Q: What are the target and the starting design, and how do they sit together?

A: The target is a CheW-like domain-containing protein from Thermodesulfobacteriota: MDTITFVTFYLGNFLCGIPADIIMEINKDTEITPVPLADEFILGIMNLRGQIVTVMDLAKMVGLKENIKPTVNLILKTEGEAPVSFVVERIGDIMEVPVDKIEKTPEKIEGISKEYVKNIYQLPDKILLIFDVDKLLRL

The starting design is a 70-residue minibinder: NRMINLIKKLMKRMKDFVVKEFDLNDPDVKEFLEVYKKMEELDPNAPDYQSKLLDLVLDLIDIYDKIMAQ

Backbone model:
């Protein structure tokens, strides 16, 4: 059985995930230098051990109206480019998902732009929203 | 290179904010603007362009943090 491993995290009440194999590092304590007059979803820039990382508020990118406290950086591997961080409120479980259980995104998702949701996975009490990282990185 | 172009855009926004909100006679502001000018003068066709750019961006961020802390 083929599976995909997701790092899961919360944006408000939504359980979300991205593939674990594209994450370089998860950290909580690196200072972010805010950039004035940047797009609403750009929190700023950080110096991660001599690497410049652009830091993005993932909740704002996907249209969540609720303001969340940006707490955890999900730092992505970006081949041939400077790295990017998605900031989320808190980390969920690491989840192995059977590929044949991954479903198409429904036509509407209340409270979040479905444009960035690639797929979903049904859990007993909630839905895992699988984000399309390639689309998120099309700035 | 999309991320490099985004970083350059963000440095320009920092520069515009510094010029608008701070005293141009402040030594830290002068240092910031000198480093920013070096970044603008880089030859984008040079083989070491990206590494030199990112080194200058590190310097810009450090100076900017000093300006914002005063």
């Amino acid at each position: 059985m083929d599976t995909i491993t997701f790092v899961t995290f919360y944006l408000g009440n939504f359980l979300c995930g991205i593939p674990a194999d594209i994450i370089m590092e998860i950290n909580k304590d690196t200072e972010i230098t805010p950039v004035p007059l940047a797009d609403e979803f750009i929190l700023g820039i950080m110096n991660l051990r001599g690497q410049i990382v652009t830091v993005m508020d993932l909740a704002k990118m996907v249209g969540l109206k609720e303001n969340i406290k940006p707490t955890v950086n999900l730092i992505l591997k970006t081949e041939g480019e400077a790295p990017v961080s998605f900031v989320v409120e808190r980390i969920g479980d690491i989840m192995e998902v059977p590929v044949d259980k991954i479903e198409k995104t429904p036509e509407k998702i209340e409270g979040i732009s479905k444009e960035y949701v690639k797929n979903i996975y049904q859990l007993p009490d909630k839905i895992l929203l699988i984000f399309d990282v390639d689309k998120l990185l099309r700035l | 290179n999309r991320m490099i172009n985004l970083i350059k855009k963000l440095m320009k926004r920092m520069k515009d904010f510094v010029v608008k909100e701070f005293d141009l006679n402040d030594p830290d502001v002068k240092e910031f603007l000198e480093v920013y000018k070096k970044m603008e003068e880089l030859d984008p066709n040079a083989p070491d362009y990206q590494s030199k750019l990112l080194d200058l961006v590190l310097d810009l961020i450090d100076i900017y943090d000093k300006i914002m802390a005063q």

All structures and outcomes here come from computation rather than experiment. The binder lays its first and third helices against the target. On the first, Met3 sits among target Glu81, Ala82, Val84 and Leu139, while Leu10, Arg13, Met14 and Phe17 line the target's loop from Val35 to Ala38. On the third, Leu54, Val57 and Leu58 gather around target Ile52, and Ile61, Tyr64 and Asp65 meet target Thr33.

Q: The first trial puts aspartate in place of the binder's Asn1 and glycine in place of Leu54. Would you keep it or drop it?

A: Drop it; predicted binding suffers. Residue 1, in a loop, only grazes the target either way. Gly54 gives up most of leucine's contact with target Ile52 and may also loosen the third helix.

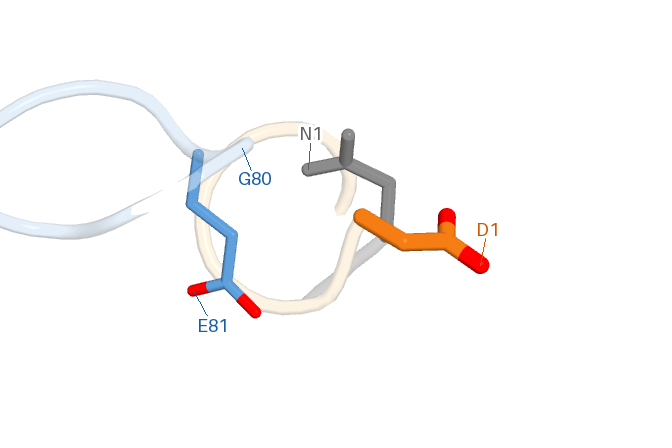
Aspartate in place of Asn1 near target Gly80 and Glu81, with the old side chain gray, the new one orange and target residues blue. Throughout, dashed lines are the polar contacts of just the one model drawn; a bond that most other predictions lack is treated as absent in the text.

Q: Does the binder do better with glycine in place of Lys12, phenylalanine in place of Met14 and valine in place of Ile61?

A: Yes, predicted binding goes up, making this the best design so far. Met14 reached only target Val35, whereas the broad ring spans Thr33 through Pro36 and reaches Ile45. That is the likeliest gain, though it isn't isolated. Val61 keeps target Thr33 but loses Ile45, and residue 12 has no lasting contact.

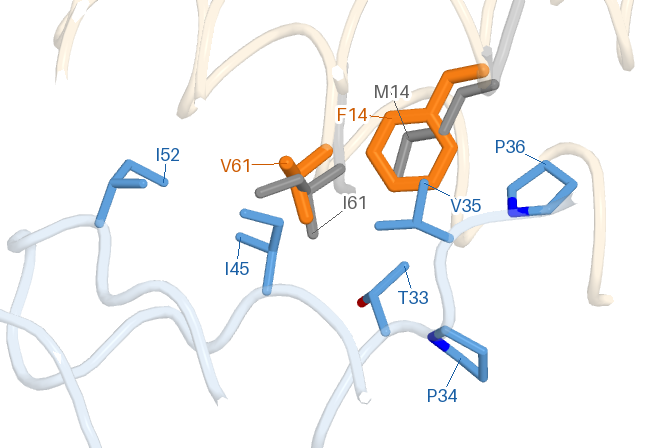
Phenylalanine in place of Met14 and valine in place of Ile61, with target Thr33 through Pro36, Ile45 and Ile52.

Q: Is binding preserved with valine in place of Leu10, alanine in place of Leu58 and asparagine in place of Asp65?

A: No, it's predicted to fall. Val10 still meets target Val35 and Ile42, and Asn65 keeps the hydrogen bond to target Thr33. The clearer loss is at 58, where alanine touches target Ile52 but falls short of Asn47 and Gly50.

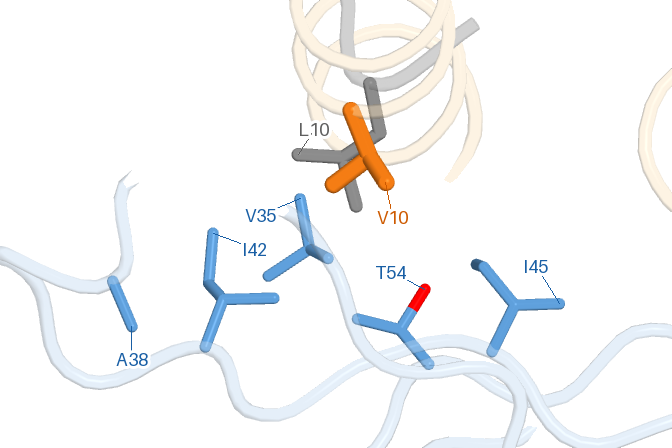
Valine in place of Leu10, with target Val35, Ile42 and Ile45.

Q: True or false: arginine in place of Met3 and leucine in place of Phe17 weaken binding.

A: True, it's modelled as far weaker. Arg3 forms a salt bridge with target Glu81 and hydrogen bonds to the target backbone, but loses methionine's contacts with Met56 and Leu139. A charge probably suits that greasy pocket poorly. Leu17 also lets go of target Pro36.

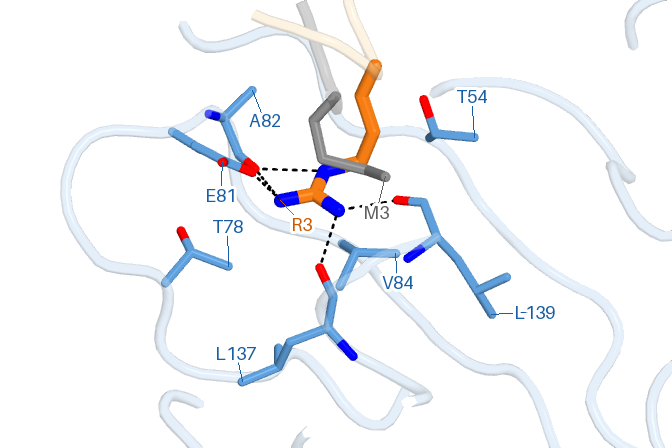
Arginine in place of Met3, with target Glu81, Ala82, Val84, Leu137 and Leu139.

Q: Does binding survive phenylalanine in place of Ile4, valine in place of Ile7 and phenylalanine in place of Leu58 intact?

A: No, it's expected to weaken. Phe4 settles against target Glu81 and Ala82, Val7 keeps Ile52, and Phe58 adds Gln51. But the binder's Tyr64 and Asp65 lose their hold on target Thr33, so the added bulk may displace the third helix.

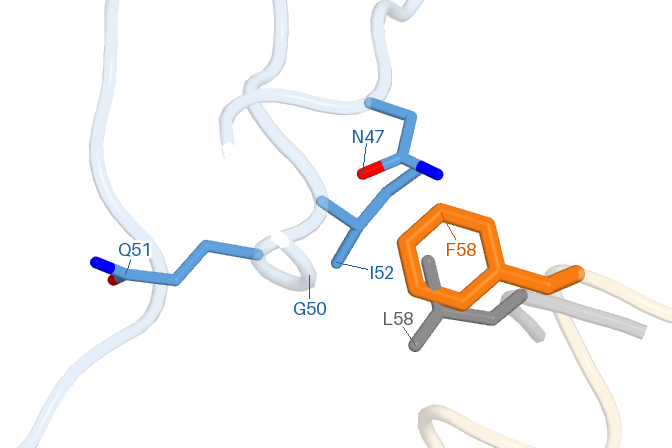
Phenylalanine in place of Leu58, with target Asn47, Gly50, Gln51 and Ile52.

Q: Keep or drop leucine in place of Met3, phenylalanine in place of Arg13 and tyrosine in place of Gln50?

A: Drop it; the prediction is far worse, with no reliable placement on the target. Met3 had filled its pocket, Arg13 had lain against target Val35 and Leu37, and Gln50 had hydrogen-bonded to the backbone of target Gly80. Which change matters is unresolved.

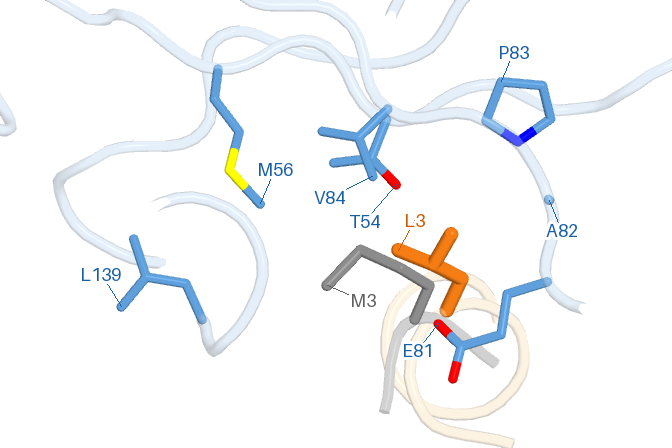
Leucine in place of Met3, with target Met56, Glu81, Val84 and Leu139.

Q: Do lysine in place of Arg2 and glutamine in place of Leu58 improve binding?

A: No, predicted binding is much worse, and the binder's position is uncertain. Arg2 had hydrogen-bonded to the backbone of target Leu137. Leu58 had covered target Ile52, a hydrophobic surface that a polar amide may suit poorly.

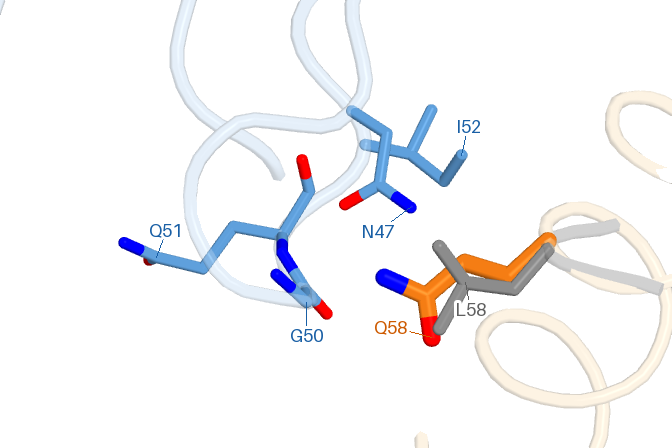
Glutamine in place of Leu58, overlaid on the earlier design's pose, with target Asn47, Gly50, Gln51 and Ile52.

Q: Is binding preserved with alanine in place of Val57 and lysine in place of Asp65?

A: Preserved and improved, in the prediction, so this becomes the best design so far. Lys65 trades a hydrogen bond to target Thr33 for a salt bridge with Glu31, plausibly a better match for that acidic neighbour. Ala57 only brushes target Ile52, but the binder's Leu54 regains contact there.

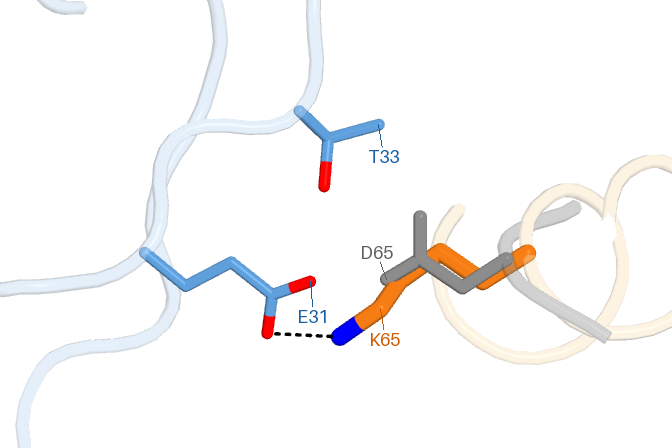
Lysine in place of Asp65, with target Glu31 and Thr33.

Q: True or false: phenylalanine in place of Arg13, aspartate in place of Lys37 and glutamate in place of Leu54 weaken binding.

A: False, it's computed to be stronger, and all three carry into the best design so far. Phe13 gives up a hydrogen bond to the backbone of target Leu37 but covers Val35, Leu37 and Ala38, nonpolar partners suited to a ring. Glu54 keeps only target Ile52, and Asp37, on the second helix, stays off the interface. Since Phe13 also appeared in the trial with Leu3 and Tyr50, suspicion there shifts toward those two.

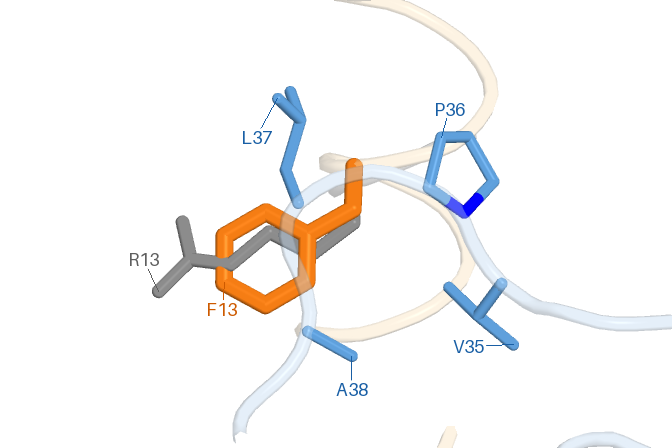
Phenylalanine in place of Arg13, with target Val35 through Ala38.

Q: Does binding survive glycine in place of Phe13, tyrosine in place of Phe17 and alanine in place of Tyr64 intact?

A: No, it weakens in the model. Tyr17 still rests on target Pro36, but Gly13 hardly reaches the loop and Ala64 loses target Thr33 and Pro36. Removing two rings probably leaves too much of the loop uncovered.

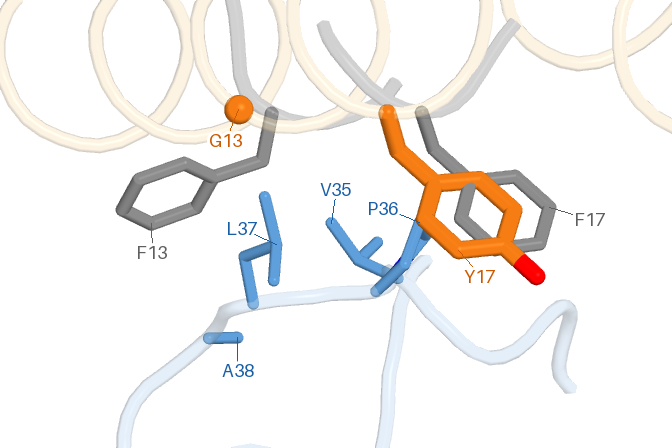
Glycine in place of Phe13 and tyrosine in place of Phe17, with target Val35 through Ala38.

Q: Would you keep tyrosine in place of Phe17, isoleucine in place of Leu58 and leucine in place of Tyr64?

A: Drop them; predicted binding suffers badly. Tyr17 and Ile58 retain their predecessors' partners, while Leu64 loses target Thr33 and Pro36. That loss may contribute, as may isoleucine's branching near the backbone, which is less favorable in a helix.

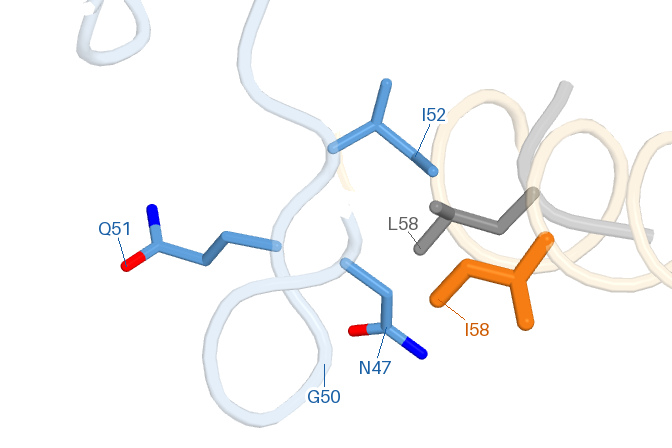
Isoleucine in place of Leu58, with target Asn47, Gly50, Gln51 and Ile52.

Q: Is binding better with asparagine in place of Phe13, aspartate in place of Phe17 and glutamate in place of Lys20?

A: No, it's predicted to be worse. Asn13 swaps some packing for hydrogen bonds to the backbone of target Pro36 and Leu37. Asp17 still touches Pro36, but a small charged group is probably a poor substitute for a ring against proline. The binder's Tyr64 also loses its contacts, and residue 20 has none to lose.

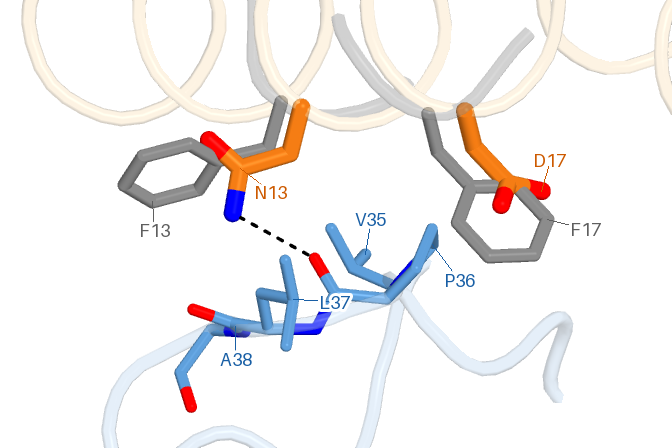
Asparagine in place of Phe13 and aspartate in place of Phe17, with target Val35 through Ala38.

Q: Is binding preserved with arginine in place of Phe13, leucine in place of Glu54 and aspartate in place of Lys65?

A: No, modelled binding is reduced. These starting residues restore hydrogen bonds to target Leu37 and Thr33, and Leu54 adds target Ala82. That apparently doesn't repay losing the Glu31 salt bridge and the ring's contact with Ala38.

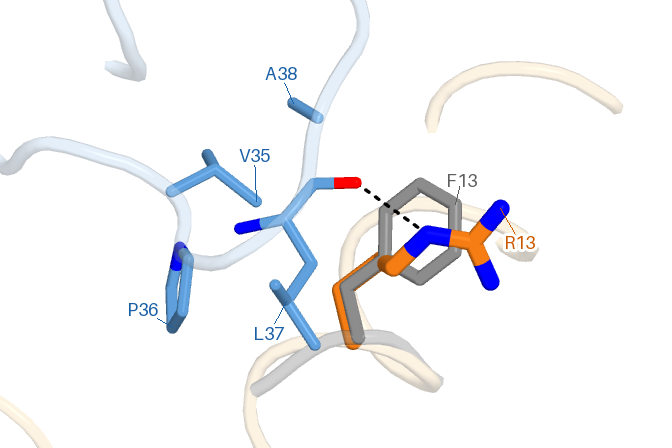
Arginine in place of Phe13, with target Val35 through Ala38.

Q: True or false: serine in place of Phe14 and phenylalanine in place of Glu54 weaken binding.

A: True, the predicted drop is large. Phe14 spanned target Thr33 through Pro36, while serine only skims Val35. Phe54 adds target Ala82, which seems small compensation for the gap on the loop.

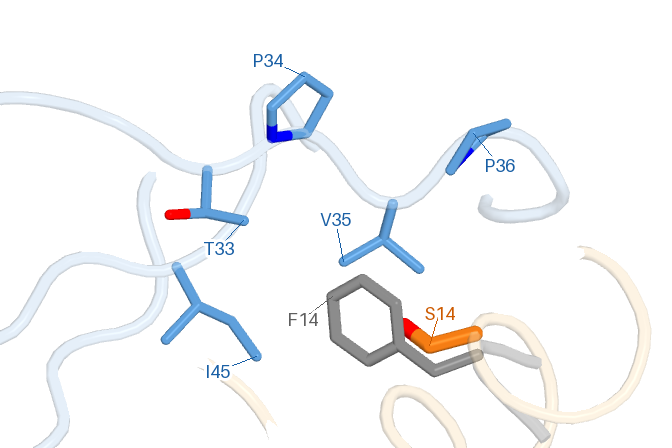
Serine in place of Phe14, with target Thr33 through Pro36 and Ile45.

Q: Does binding survive asparagine in place of Phe13, tyrosine in place of Phe17 and phenylalanine in place of Leu53 intact?

A: Yes, it's predicted to stay about the same, so the best design so far stands. Asn13 again hydrogen-bonds to the target loop's backbone, Tyr17 keeps a ring on target Pro36, and residue 53 makes no lasting contact. This suggests that Asp17 or Glu20 was the trouble in the earlier Asn13 variant.

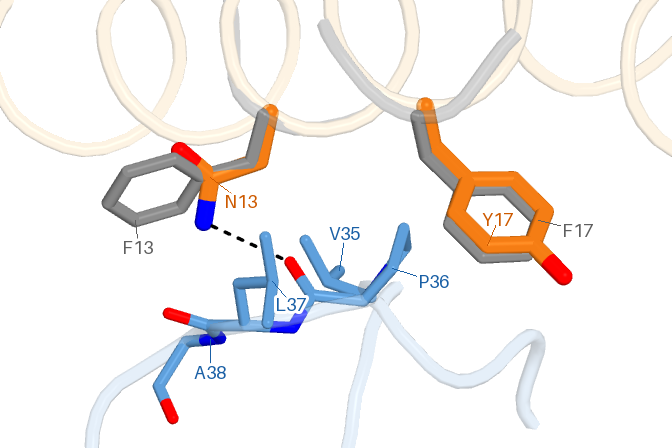
Asparagine in place of Phe13 and tyrosine in place of Phe17, with target Val35 through Ala38.

Q: Keep or drop asparagine in place of Leu10, tyrosine in place of Phe17 and glutamate in place of Asp62?

A: Drop it; expected binding declines. Asn10 keeps target Val35 but loses Ile42, and puts an amide on a hydrophobic patch. It is the likeliest cause, since Tyr17 holds target Pro36 and Glu62 merely grazes Asn47.

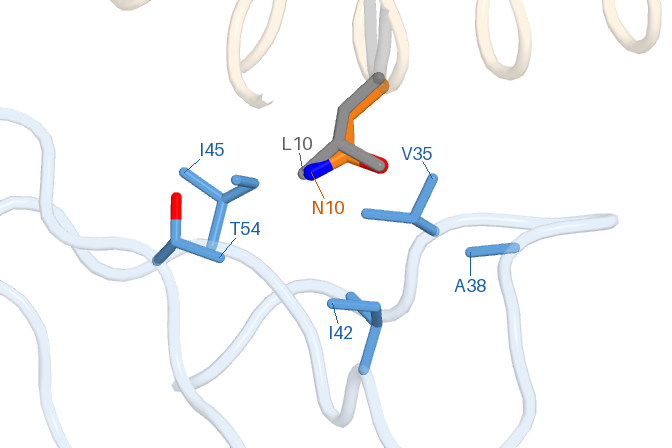
Asparagine in place of Leu10, with target Val35, Ile42 and Ile45.

Q: Do glutamine in place of Leu10 and isoleucine in place of Leu58 help?

A: No, computed binding is far worse. Gln10 shifts from target Ile42 to Ile45, again setting a polar group among nonpolar ones. Ile58 keeps leucine's partners, but the binder's Gln50 and Glu54 lose target Gly80 and Ile52, hinting at a shifted third helix.

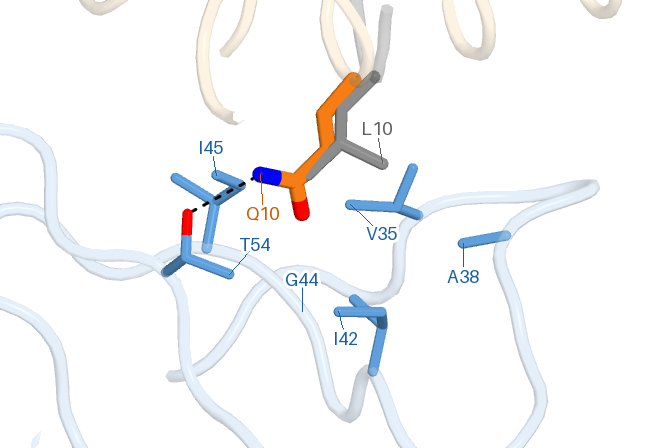
Glutamine in place of Leu10, with target Val35, Ile42 and Ile45.

Q: Is binding preserved with asparagine in place of Leu10, isoleucine in place of Met11 and glutamine in place of Glu54?

A: No, it's sharply reduced in the prediction. Asn10 gains a hydrogen bond to target Thr54, and Gln54 one to the backbone of Ile52. But Asn10 loses target Ile42 and Ile11 loses Ile45, and the new bonds seem unable to replace that packing.

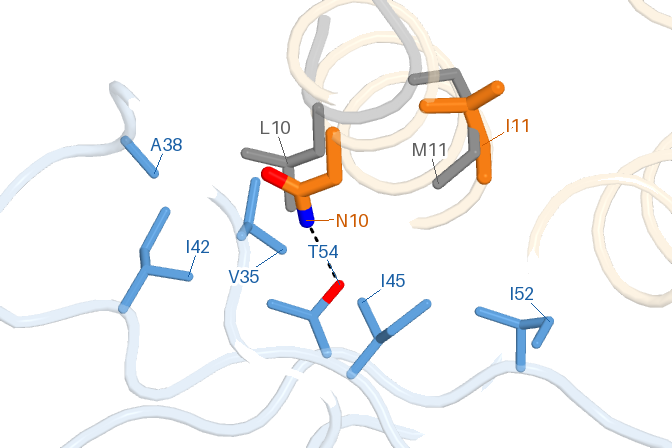
Asparagine in place of Leu10 and isoleucine in place of Met11, with target Val35, Ile42, Ile45 and Thr54.

Q: Which design is best overall?

A: The one from the ninth trial, with a confidently modelled interface and much better predicted binding than the start. Its substitutions are Gly12, Phe13, Phe14, Asp37, Glu54, Ala57, Val61 and Lys65: NRMINLIKKLMGFFKDFVVKEFDLNDPDVKEFLEVYDKMEELDPNAPDYQSKLEDLALDLVDIYKKIMAQ

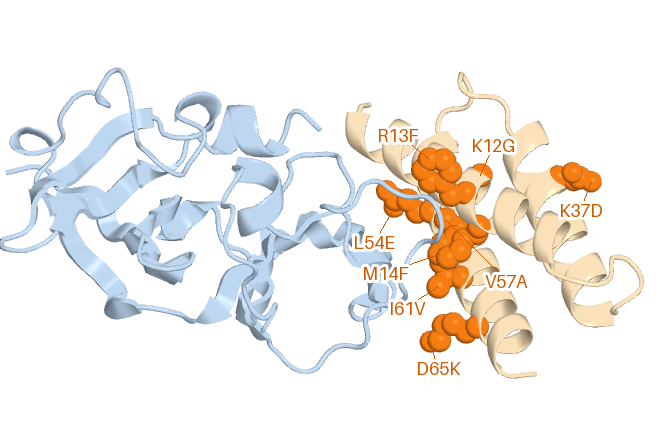
The final complex, with the target pale blue, the binder pale orange and side chains that differ from the start as orange spheres.

Q: What does this target want from a binder?

A: Substitutions came in groups, so each preference is an inference. The predictions favor aromatic rings at binder positions 14, 17 and 64, covering the target's loop from Thr33 to Pro36. Position 13 does well with phenylalanine, though asparagine bonding to the loop's backbone appears tolerated.

They also favor methionine at 3 in the pocket by target Val84 and Leu139, leucine at 10 against Val35 and Ile42, methionine at 11 on Ile45, leucine at 58 over Ile52, and lysine at 65 facing Glu31. They disfavor polar or charged groups at 3, 10 and 58, reshaping Leu58, and stripping the rings from 14, 17 or 64. Extra hydrogen bonds seldom seem to repay lost hydrophobic packing.